The target is SPIN-DOC-like zinc-finger domain-containing protein.

Target sequence: MVLSKRRKVDTEGRIFQERWKNNYFFWEVGGKPVCLICSQQVAVAKEYNIKRHYETHAEKYGEYTGQLRTQKLNELASSLQKQQAVFSKCRDTHEG

Starting antibody Fv, numbered sequentially along each chain: VH: QVQLVQSGAEVKKPGASVKVSCKASGYDITESWMHWVRQAPGQGLEWIGKINPRRGRTHFNQKFEDRATLTVDRSTSTVYMELSSLRSEDTAVYYCAKSLVLSMGYWGQGTTVTVSS VL: DIQMTQSPSSLSASVGDRVTITCRTSGNIYSYLAWYQQKPGKAPKLLIYNADTLEDAVPSRFSGSGSGTDYTLTISSLQPEDFATYYCQHTYDYPFTFGGGTKVEIK

Predicted starting complex, target first:
């Protein structure tokens, strides 16, 4: 067991990586990785966990490549921002 | 855990067709796309196309679109690639590969197809 | 179609050498690039996707970099098991074309 390798992995596994947005459709929300597709939070910010979660969506979302993938990423991220604004108003739950 | 097992070697005459199978285990084949890639002897890799095993939707390299057919049998977790009107230049190893993140992460062992008179 | 030009087509190197392989594309692929390793008689093995993301269990001596039309695979200290042929591939739009390959041989 090599301490230097373990330390590096632990450090990287705690920091949200920008590549996770386009690679896996993830966003950082409140310091936590959240799937843009289904809104589930992954408890540990490690690429293995993020990748495994994305793979549950890969059949549908794997078709998006190139510009279509960037467009879908931006659409999902924009929807999260709109949902956050609606959440401040969702105390009046009869709107549905 | 993910494993792709392909059918055995084939020898064909020009003008014939070949159908190569790719049986998946260790995952549900409807969860991701399946690619097909070939490699002529001593040559590089050439992408043929891919299929969505849930929906049957396909994308092809236009070079093969008129001669290649991709199909799936979900009950046996098997994807098939058929190439018709074979020529000697179709002699190659044919691979299936499971899609990963914008890439091909798990590959079958390959199927040698030899086209000769 | 986006053309992928790999260089060099072959190289000779010694164990411990730093090896650099380049992949140039005919149009911008926005880092939609994968690298594969292939040993004789074996299927290709994915090393890197999205230009710089290491696949699970790939040794850290492998790294990818680049953007736009210019991409690089680097092996920081060549090991005996790294003598193989390396291929780049883009997945930006159809068809998903491969580079011509770079054969890395023992000097």
């Amino acid at each position: 067991m090599v301490l230097s390798k373990r330390r590096k992995v632990d450090t990287e596994g705690r920091i949200f990586q920008e590549r996770w947005k386009n690679n896996y459709f993830f966003w950082e929300v409140g310091g936590k990785p959240v799937c843009l597709i289904c809104s589930q939070q992954v408890a540990v910010a490690k690429e293995y966990n993020i990748k495994r979660h994305y793979e549950t969506h890969a059949e549908k979302y794997g078709e998006y490549t190139g510009q279509l993938r960037t467009q879908k990423l931006n659409e999902l991220a924009s929807s999260l921002q709109k949902q956050q604004a609606v959440f401040s108003k969702c105390r009046d739950t009869h709107e549905g | 855990q993910v494993q792709l097992v392909q059918s055995g070697a084939e020898v064909k005459k020009p003008g014939a067709s070949v159908k190569v199978s790719c049986k998946a285990s260790g995952y549900d084949i409807t969860e991701s796309w399946m690619h097909w890639v070939r490699q002529a002897p001593g040559q590089g890799l050439e992408w043929i196309g891919k299929i969505n095993p849930r929906r049957g939707r396909t994308h092809f390299n236009q070079k093969f679109e008129d001669r290649a057919t991709l199909t799936v049998d979900r009950s046996t977790s098997t994807v098939y690639m058929e190439l018709s009107s074979l020529r000697s230049e179709d002699t190659a190893v044919y691979y299936c590969a499971k899609s990963l993140v914008l890439s091909m992460g798990y590959w079958g062992q390959g199927t040698t197809v030899t086209v000769s008179s | 179609d986006i053309q992928m030009t790999q260089s060099p087509s072959s190289l000779s190197a010694s164990v411990g050498d730093r090896v650099t392989i380049t992949c140039r594309t005919s149009g911008n692929i926005y880092s939609y690039l994968a690298w594969y390793q292939q040993k004789p008689g074996k299927a290709p093995k994915l090393l890197i996707y999205n230009a710089d993301t290491l696949e699970d269990a790939v040794p850290s001596r492998f790294s990818g970099s680049g953007s736009g039309t210019d991409y690089t695979l680097t092996i920081s200290s060549l090991q005996p098991e790294d003598f193989a042929t390396y291929y780049c591939q883009h997945t930006y739009d159809y068809p998903f074309t491969f580079g011509g390959g770079t054969k890395v041989e023992i000097k």

All structures and binding outcomes here are computer predictions rather than measurements.

## Design 1

What happens on changing heavy arginine 55 to glutamine in CDR-H2 and light threonine 53 to isoleucine in CDR-L2?

Result: The design ranks far worse than the starting antibody, which remains the baseline. Heavy Arg55 originally forms a salt bridge with target Glu59, while light Thr53 only grazes the target. Neutral glutamine cannot keep that charge pairing, a plausible cost, but the mutant cannot be placed reliably enough to read its contacts.

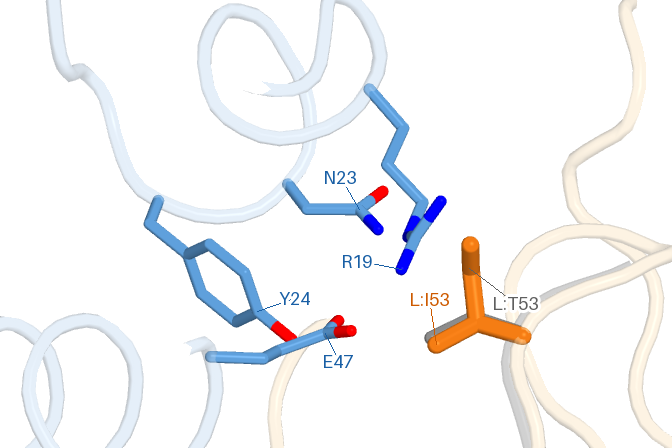
Light threonine 53 (gray) to isoleucine (orange), overlaid on the baseline pose, with target Arg19, Asn23, Tyr24 and Glu47 (blue). The close-ups each come from a single predicted structure, whose polar contacts are dashed; the text counts only contacts that most of the models share.

## Design 2

What if heavy tryptophan 33 to glutamine, in CDR-H1, joins heavy arginine 55 to glutamine and light threonine 53 to isoleucine?

Result: This also ranks far worse. In the baseline, heavy Trp33 hydrogen-bonds to the backbone of target Glu59 and rests against Glu63. The mutant has no dependable pose, and since the other two mutations already fare badly together, it says little about heavy Gln33.

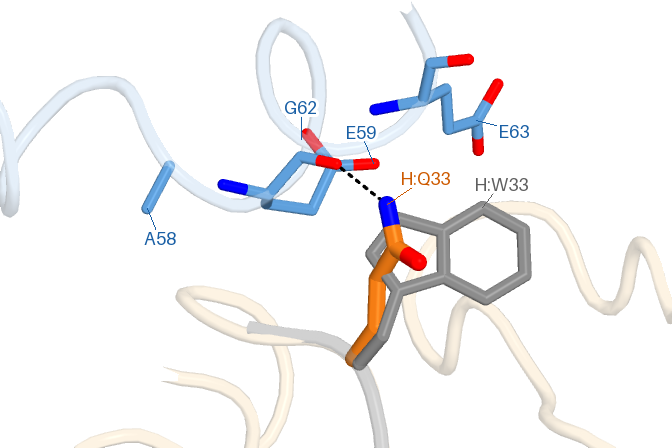
Heavy tryptophan 33 to glutamine, with target Ala58, Glu59, Gly62 and Glu63.

## Design 3

How does heavy arginine 55 to methionine fare alongside heavy valine 101 to leucine in CDR-H3?

Result: The pair ranks far worse. Heavy Val101 sits against target Asn23, Tyr24 and Tyr54, where a longer side chain may not fit, and methionine lacks the charge to pair with target Glu59. Without a trustworthy model of this complex, either explanation remains possible.

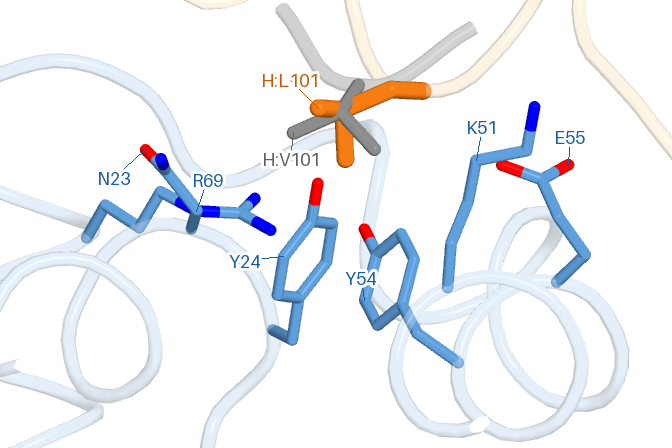
Heavy valine 101 to leucine, with target Asn23, Tyr24 and Tyr54.

## Design 4

What comes of pairing heavy tryptophan 33 to glutamine with heavy leucine 102 to arginine in CDR-H3?

Result: Against the baseline, it ranks far worse. Heavy Leu102 lies against target Arg69, and its replacement brings a positive charge close to that arginine, suggesting repulsion. The antibody shifts, heavy Gln33 only skims the target, and heavy Glu31 loses its backbone hydrogen bond to target Glu59.

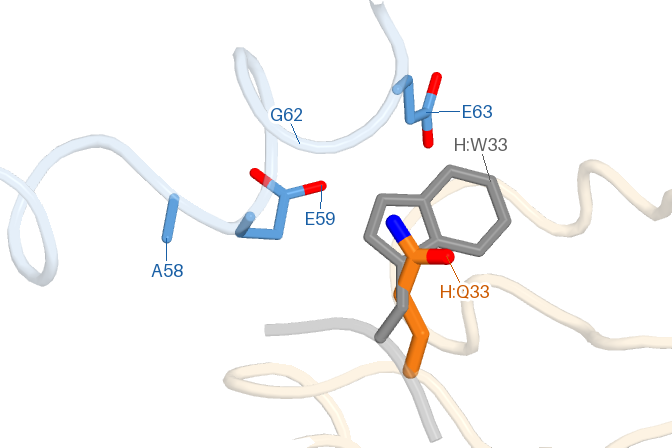
Heavy tryptophan 33 to glutamine, beside target Ala58, Glu59, Gly62 and Glu63.

## Design 5

How does CDR-H3 respond to heavy valine 101 to phenylalanine and heavy leucine 102 to tyrosine?

Result: With both rings, the design ranks far worse. The original aliphatic side chains lie against target Asn23, Tyr24, Tyr54 and Arg69. Rigid aromatic groups may crowd this surface, although no reliable pose emerges to show it.

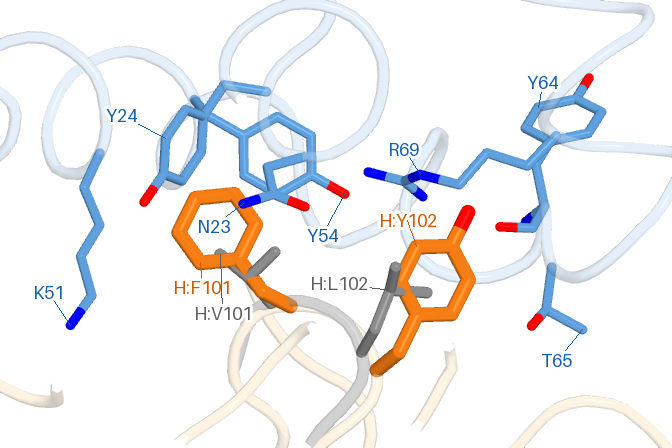
Heavy valine 101 to phenylalanine and leucine 102 to tyrosine, overlaid on the baseline pose near target Asn23, Tyr24, Tyr54 and Arg69.

## Design 6

What if heavy tryptophan 33 to glutamine comes with heavy serine 99 to asparagine in CDR-H3?

Result: This design ranks better and becomes the baseline. Heavy Gln33 keeps tryptophan's contacts with target Glu59 and Glu63 and adds a hydrogen bond to the backbone of Ala58. Its flexible amide seems suited to these backbone groups. Heavy Asn99 brushes target Gly62, whereas serine had no consistent contact. Target Glu63 also trades a hydrogen bond with heavy His59 for one with heavy Asn52. Neither mutation can take the credit alone.

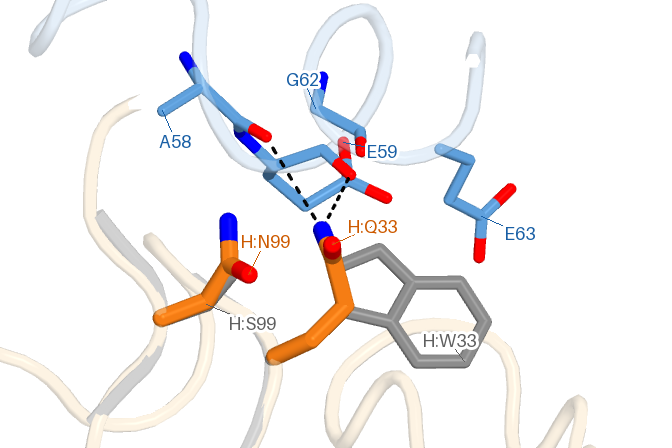
Heavy tryptophan 33 to glutamine and serine 99 to asparagine, with target Ala58, Glu59, Gly62 and Glu63.

## Design 7

What follows from heavy asparagine 52 to alanine and heavy arginine 55 to glutamine, both in CDR-H2?

Result: The combination ranks worse. Heavy Ala52 still touches target Glu59 but cannot make asparagine's hydrogen bonds to Glu59 and Glu63. Heavy Gln55 gives up the salt bridge to target Glu59 and hardly reaches the surface. These acidic residues lose polar partners, which probably explains the drop.

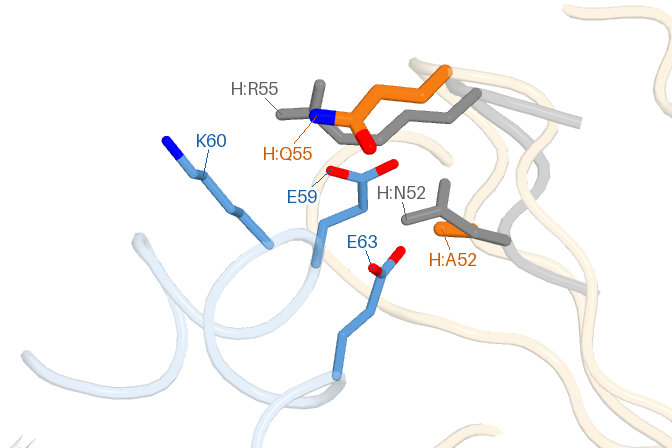
Heavy asparagine 52 to alanine and arginine 55 to glutamine, with target Glu59, Lys60 and Glu63.

## Design 8

How do heavy asparagine 52 to alanine, heavy valine 101 to glycine and light threonine 53 to isoleucine fare together?

Result: They rank better, and all three enter the baseline. Heavy Gly101 exchanges valine's packing for a backbone hydrogen bond to target Glu55, perhaps because glycine lets the loop bend closer. Light Ile53 now leans on target Arg19, whose long aliphatic stem can suit a nonpolar neighbor.

Heavy Ala52 again sheds asparagine's hydrogen bonds, and heavy Arg54 swaps its salt bridge to target Glu59 for a backbone hydrogen bond. Since the same alanine appears in design 7, the accompanying mutations make the difference between the two.

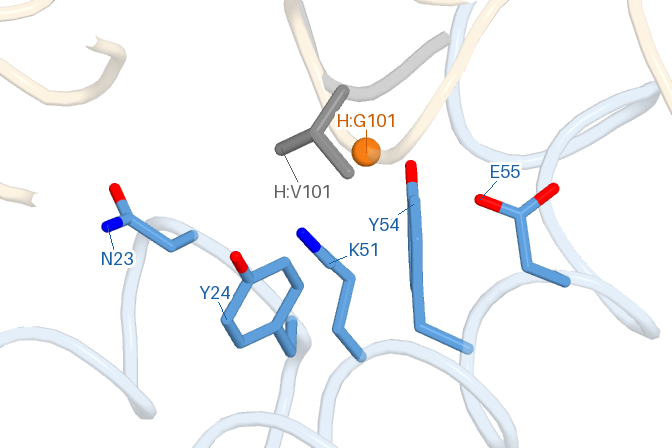
Heavy valine 101 to glycine, with target Asn23, Tyr24, Lys51, Tyr54 and Glu55.

## Design 9

What is the effect of heavy threonine 30 to serine in CDR-H1, plus heavy leucine 102 to tyrosine?

Result: It ranks far worse than design 8. In that baseline, heavy Leu102 rests on target Asn23, while heavy Thr30 scarcely meets target Glu59. The mutant's placement is uncertain, but tyrosine's bulk is the likelier problem, echoing design 5.

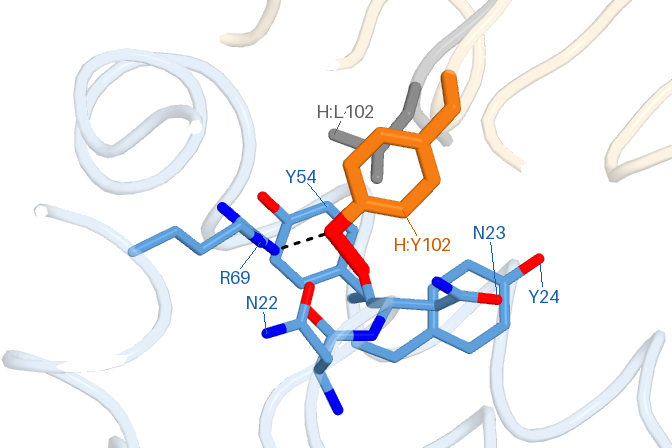
Heavy leucine 102 to tyrosine, with target Asn22, Asn23, Tyr24, Tyr54 and Arg69.

## Design 10

What about light tyrosine 32 to threonine in CDR-L1 and light aspartate 56 to tryptophan in CDR-L2?

Result: The mutant ranks far worse. Light Tyr32 lies against target Arg69, a favorable pairing of ring and cation, whereas the shorter threonine only grazes target Asn23. Light Asp56 has no stable contact in this baseline, and tryptophan merely brushes target Arg6. Losing the tyrosine ring is the more apparent cost.

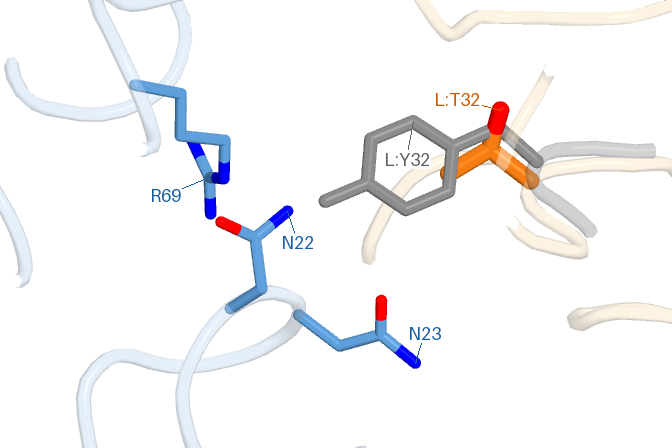
Light tyrosine 32 to threonine, with target Asn22, Asn23 and Arg69.

## Design 11

Where do heavy glutamate 31 to lysine in CDR-H1 and heavy asparagine 99 to glutamine leave the design?

Result: It ranks better, so both mutations carry forward. Heavy Lys31 keeps the backbone-to-backbone hydrogen bond with target Glu59, and heavy Gln99, like the asparagine before it, only skims target Glu55. Elsewhere, light Tyr32 gains a hydrogen bond to target Asn23. Contacts at the mutated sites do not explain the gain, though a positive charge may suit the acidic surroundings.

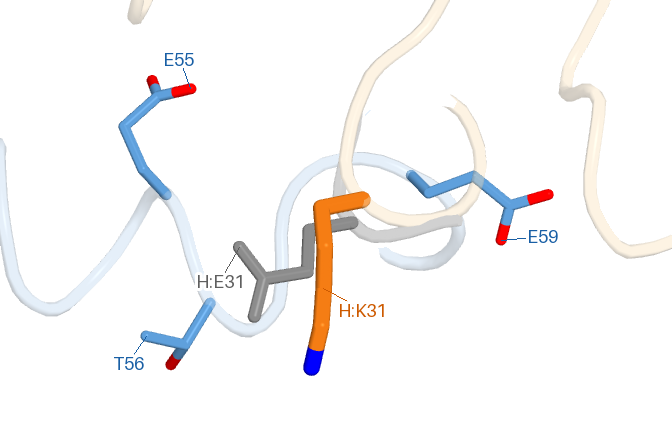
Heavy glutamate 31 to lysine, with target Glu55, Thr56 and Glu59.

## Design 12

How does heavy lysine 31 to tyrosine do with heavy leucine 100 to arginine in CDR-H3?

Result: Compared with the new baseline, this ranks far worse. Heavy Tyr31 retains the backbone bond to target Glu59 but carries no charge. Heavy Leu100 nestles against target Lys51 and Glu55, and arginine instead puts a positive charge beside that lysine. Repulsion and lost packing are likely contributors.

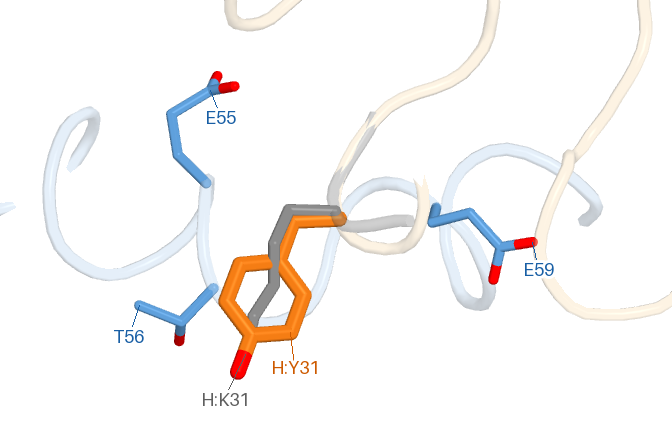
Heavy lysine 31 to tyrosine, with target Glu55, Thr56 and Glu59.

## Design 13

What happens with heavy glycine 101 to glutamine, heavy leucine 102 to isoleucine and, in CDR-L3, light tyrosine 92 to leucine?

Result: The trio ranks far worse. Heavy Gln101 reaches target Asn23 and hydrogen-bonds to Tyr24, but loses the backbone bond to Glu55. Heavy Ile102 meets target Arg69 instead of Asn23. Light Leu92 preserves the contacts with target Gly66 and adds a backbone hydrogen bond to Thr65. Suspicion therefore falls on the rearranged CDR-H3 contacts.

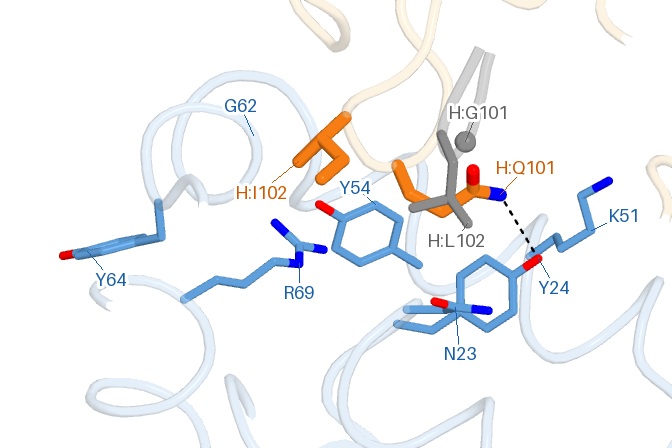
Heavy glycine 101 to glutamine and leucine 102 to isoleucine, with target Asn23, Tyr24 and Arg69.

## Design 14

What if heavy serine 32 to threonine, in CDR-H1, accompanies heavy glycine 101 to tyrosine?

Result: This pairing ranks far worse. Heavy residue 32 stays at the fringe of the interface. Heavy Tyr101 keeps the backbone bond to target Glu55 and presses against Lys51 and Glu55. However, that glutamate loses its salt bridge with heavy Lys98 and its packing with heavy Leu100, so the ring may displace more useful neighbors.

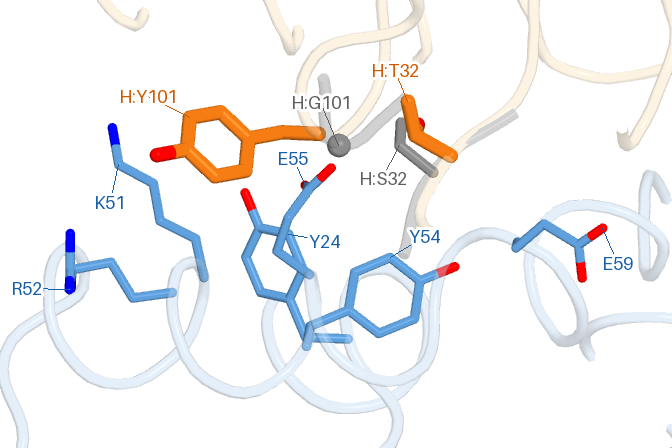
Heavy serine 32 to threonine and glycine 101 to tyrosine, with target Lys51, Glu55 and Glu59.

## Design 15

How do heavy alanine 52 to arginine, light asparagine 50 to tyrosine in CDR-L2 and light tyrosine 92 to leucine combine?

Result: Together they rank far worse. Heavy Arg52 extends alanine's simple contact into a salt bridge with target Glu59, but heavy Arg54, Arg55 and Arg57 lose contacts with target Glu59 or Glu63. Another arginine may overcrowd this positive loop. Light Tyr50 replaces a hydrogen bond to target Asn23 with packing, another possible cost, while light Leu92 keeps the contacts with target Gly66.

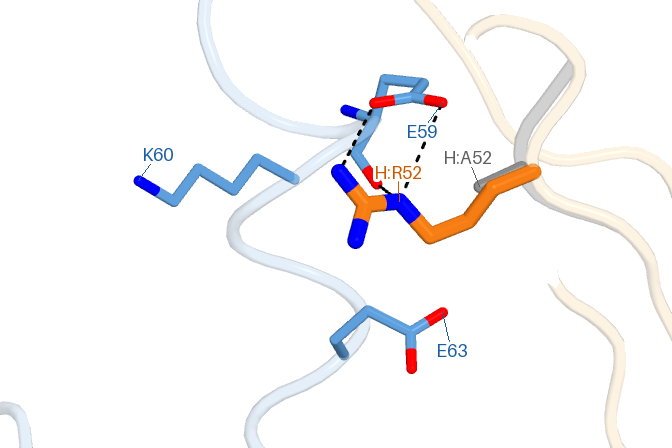
Heavy alanine 52 to arginine, with target Glu59, Lys60 and Glu63.

## What the predictions favor

Design 11 is the best overall, ranking far better than the start with a confidently predicted interface. It carries heavy Lys31, Gln33, Ala52, Gln99 and Gly101, plus light Ile53.

Final sequence: VH: QVQLVQSGAEVKKPGASVKVSCKASGYDITKSQMHWVRQAPGQGLEWIGKIAPRRGRTHFNQKFEDRATLTVDRSTSTVYMELSSLRSEDTAVYYCAKQLGLSMGYWGQGTTVTVSS VL: DIQMTQSPSSLSASVGDRVTITCRTSGNIYSYLAWYQQKPGKAPKLLIYNADILEDAVPSRFSGSGSGTDYTLTISSLQPEDFATYYCQHTYDYPFTFGGGTKVEIK

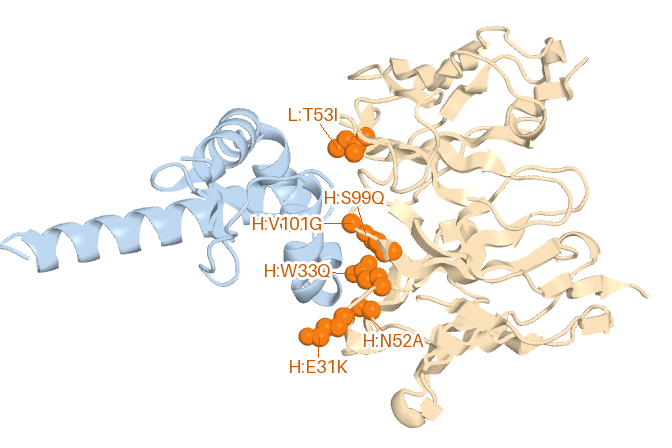
The final complex, with the target pale blue, the antibody pale orange and mutated side chains as orange spheres.

The predictions favor positive and hydrogen-bonding partners for the target's acidic helical surface. Heavy Lys98 pairs with target Glu55, and heavy Arg57 with target Glu63. Heavy Gln33 and the backbones of heavy Lys31, Arg54 and Arg55 engage target Glu59. In CDR-H3, the preferred pattern is a flexible heavy Gly101 between nonpolar Leu100 and Leu102.

On the light chain, the favored contacts put aromatic Tyr32 against target Arg69, polar Asn50 at target Asn23 and nonpolar Ile53 on target Arg19. Light Tyr49 and Glu55 meet target Lys51, while CDR-L3 covers target Thr65 and Gly66.

Because the mutations come in groups, individual preferences remain inferences. The predictions argue against arginine facing target Lys51 or Arg69, bulky residues at heavy 52, 101 or 102, and removing heavy Arg55 or light Tyr32.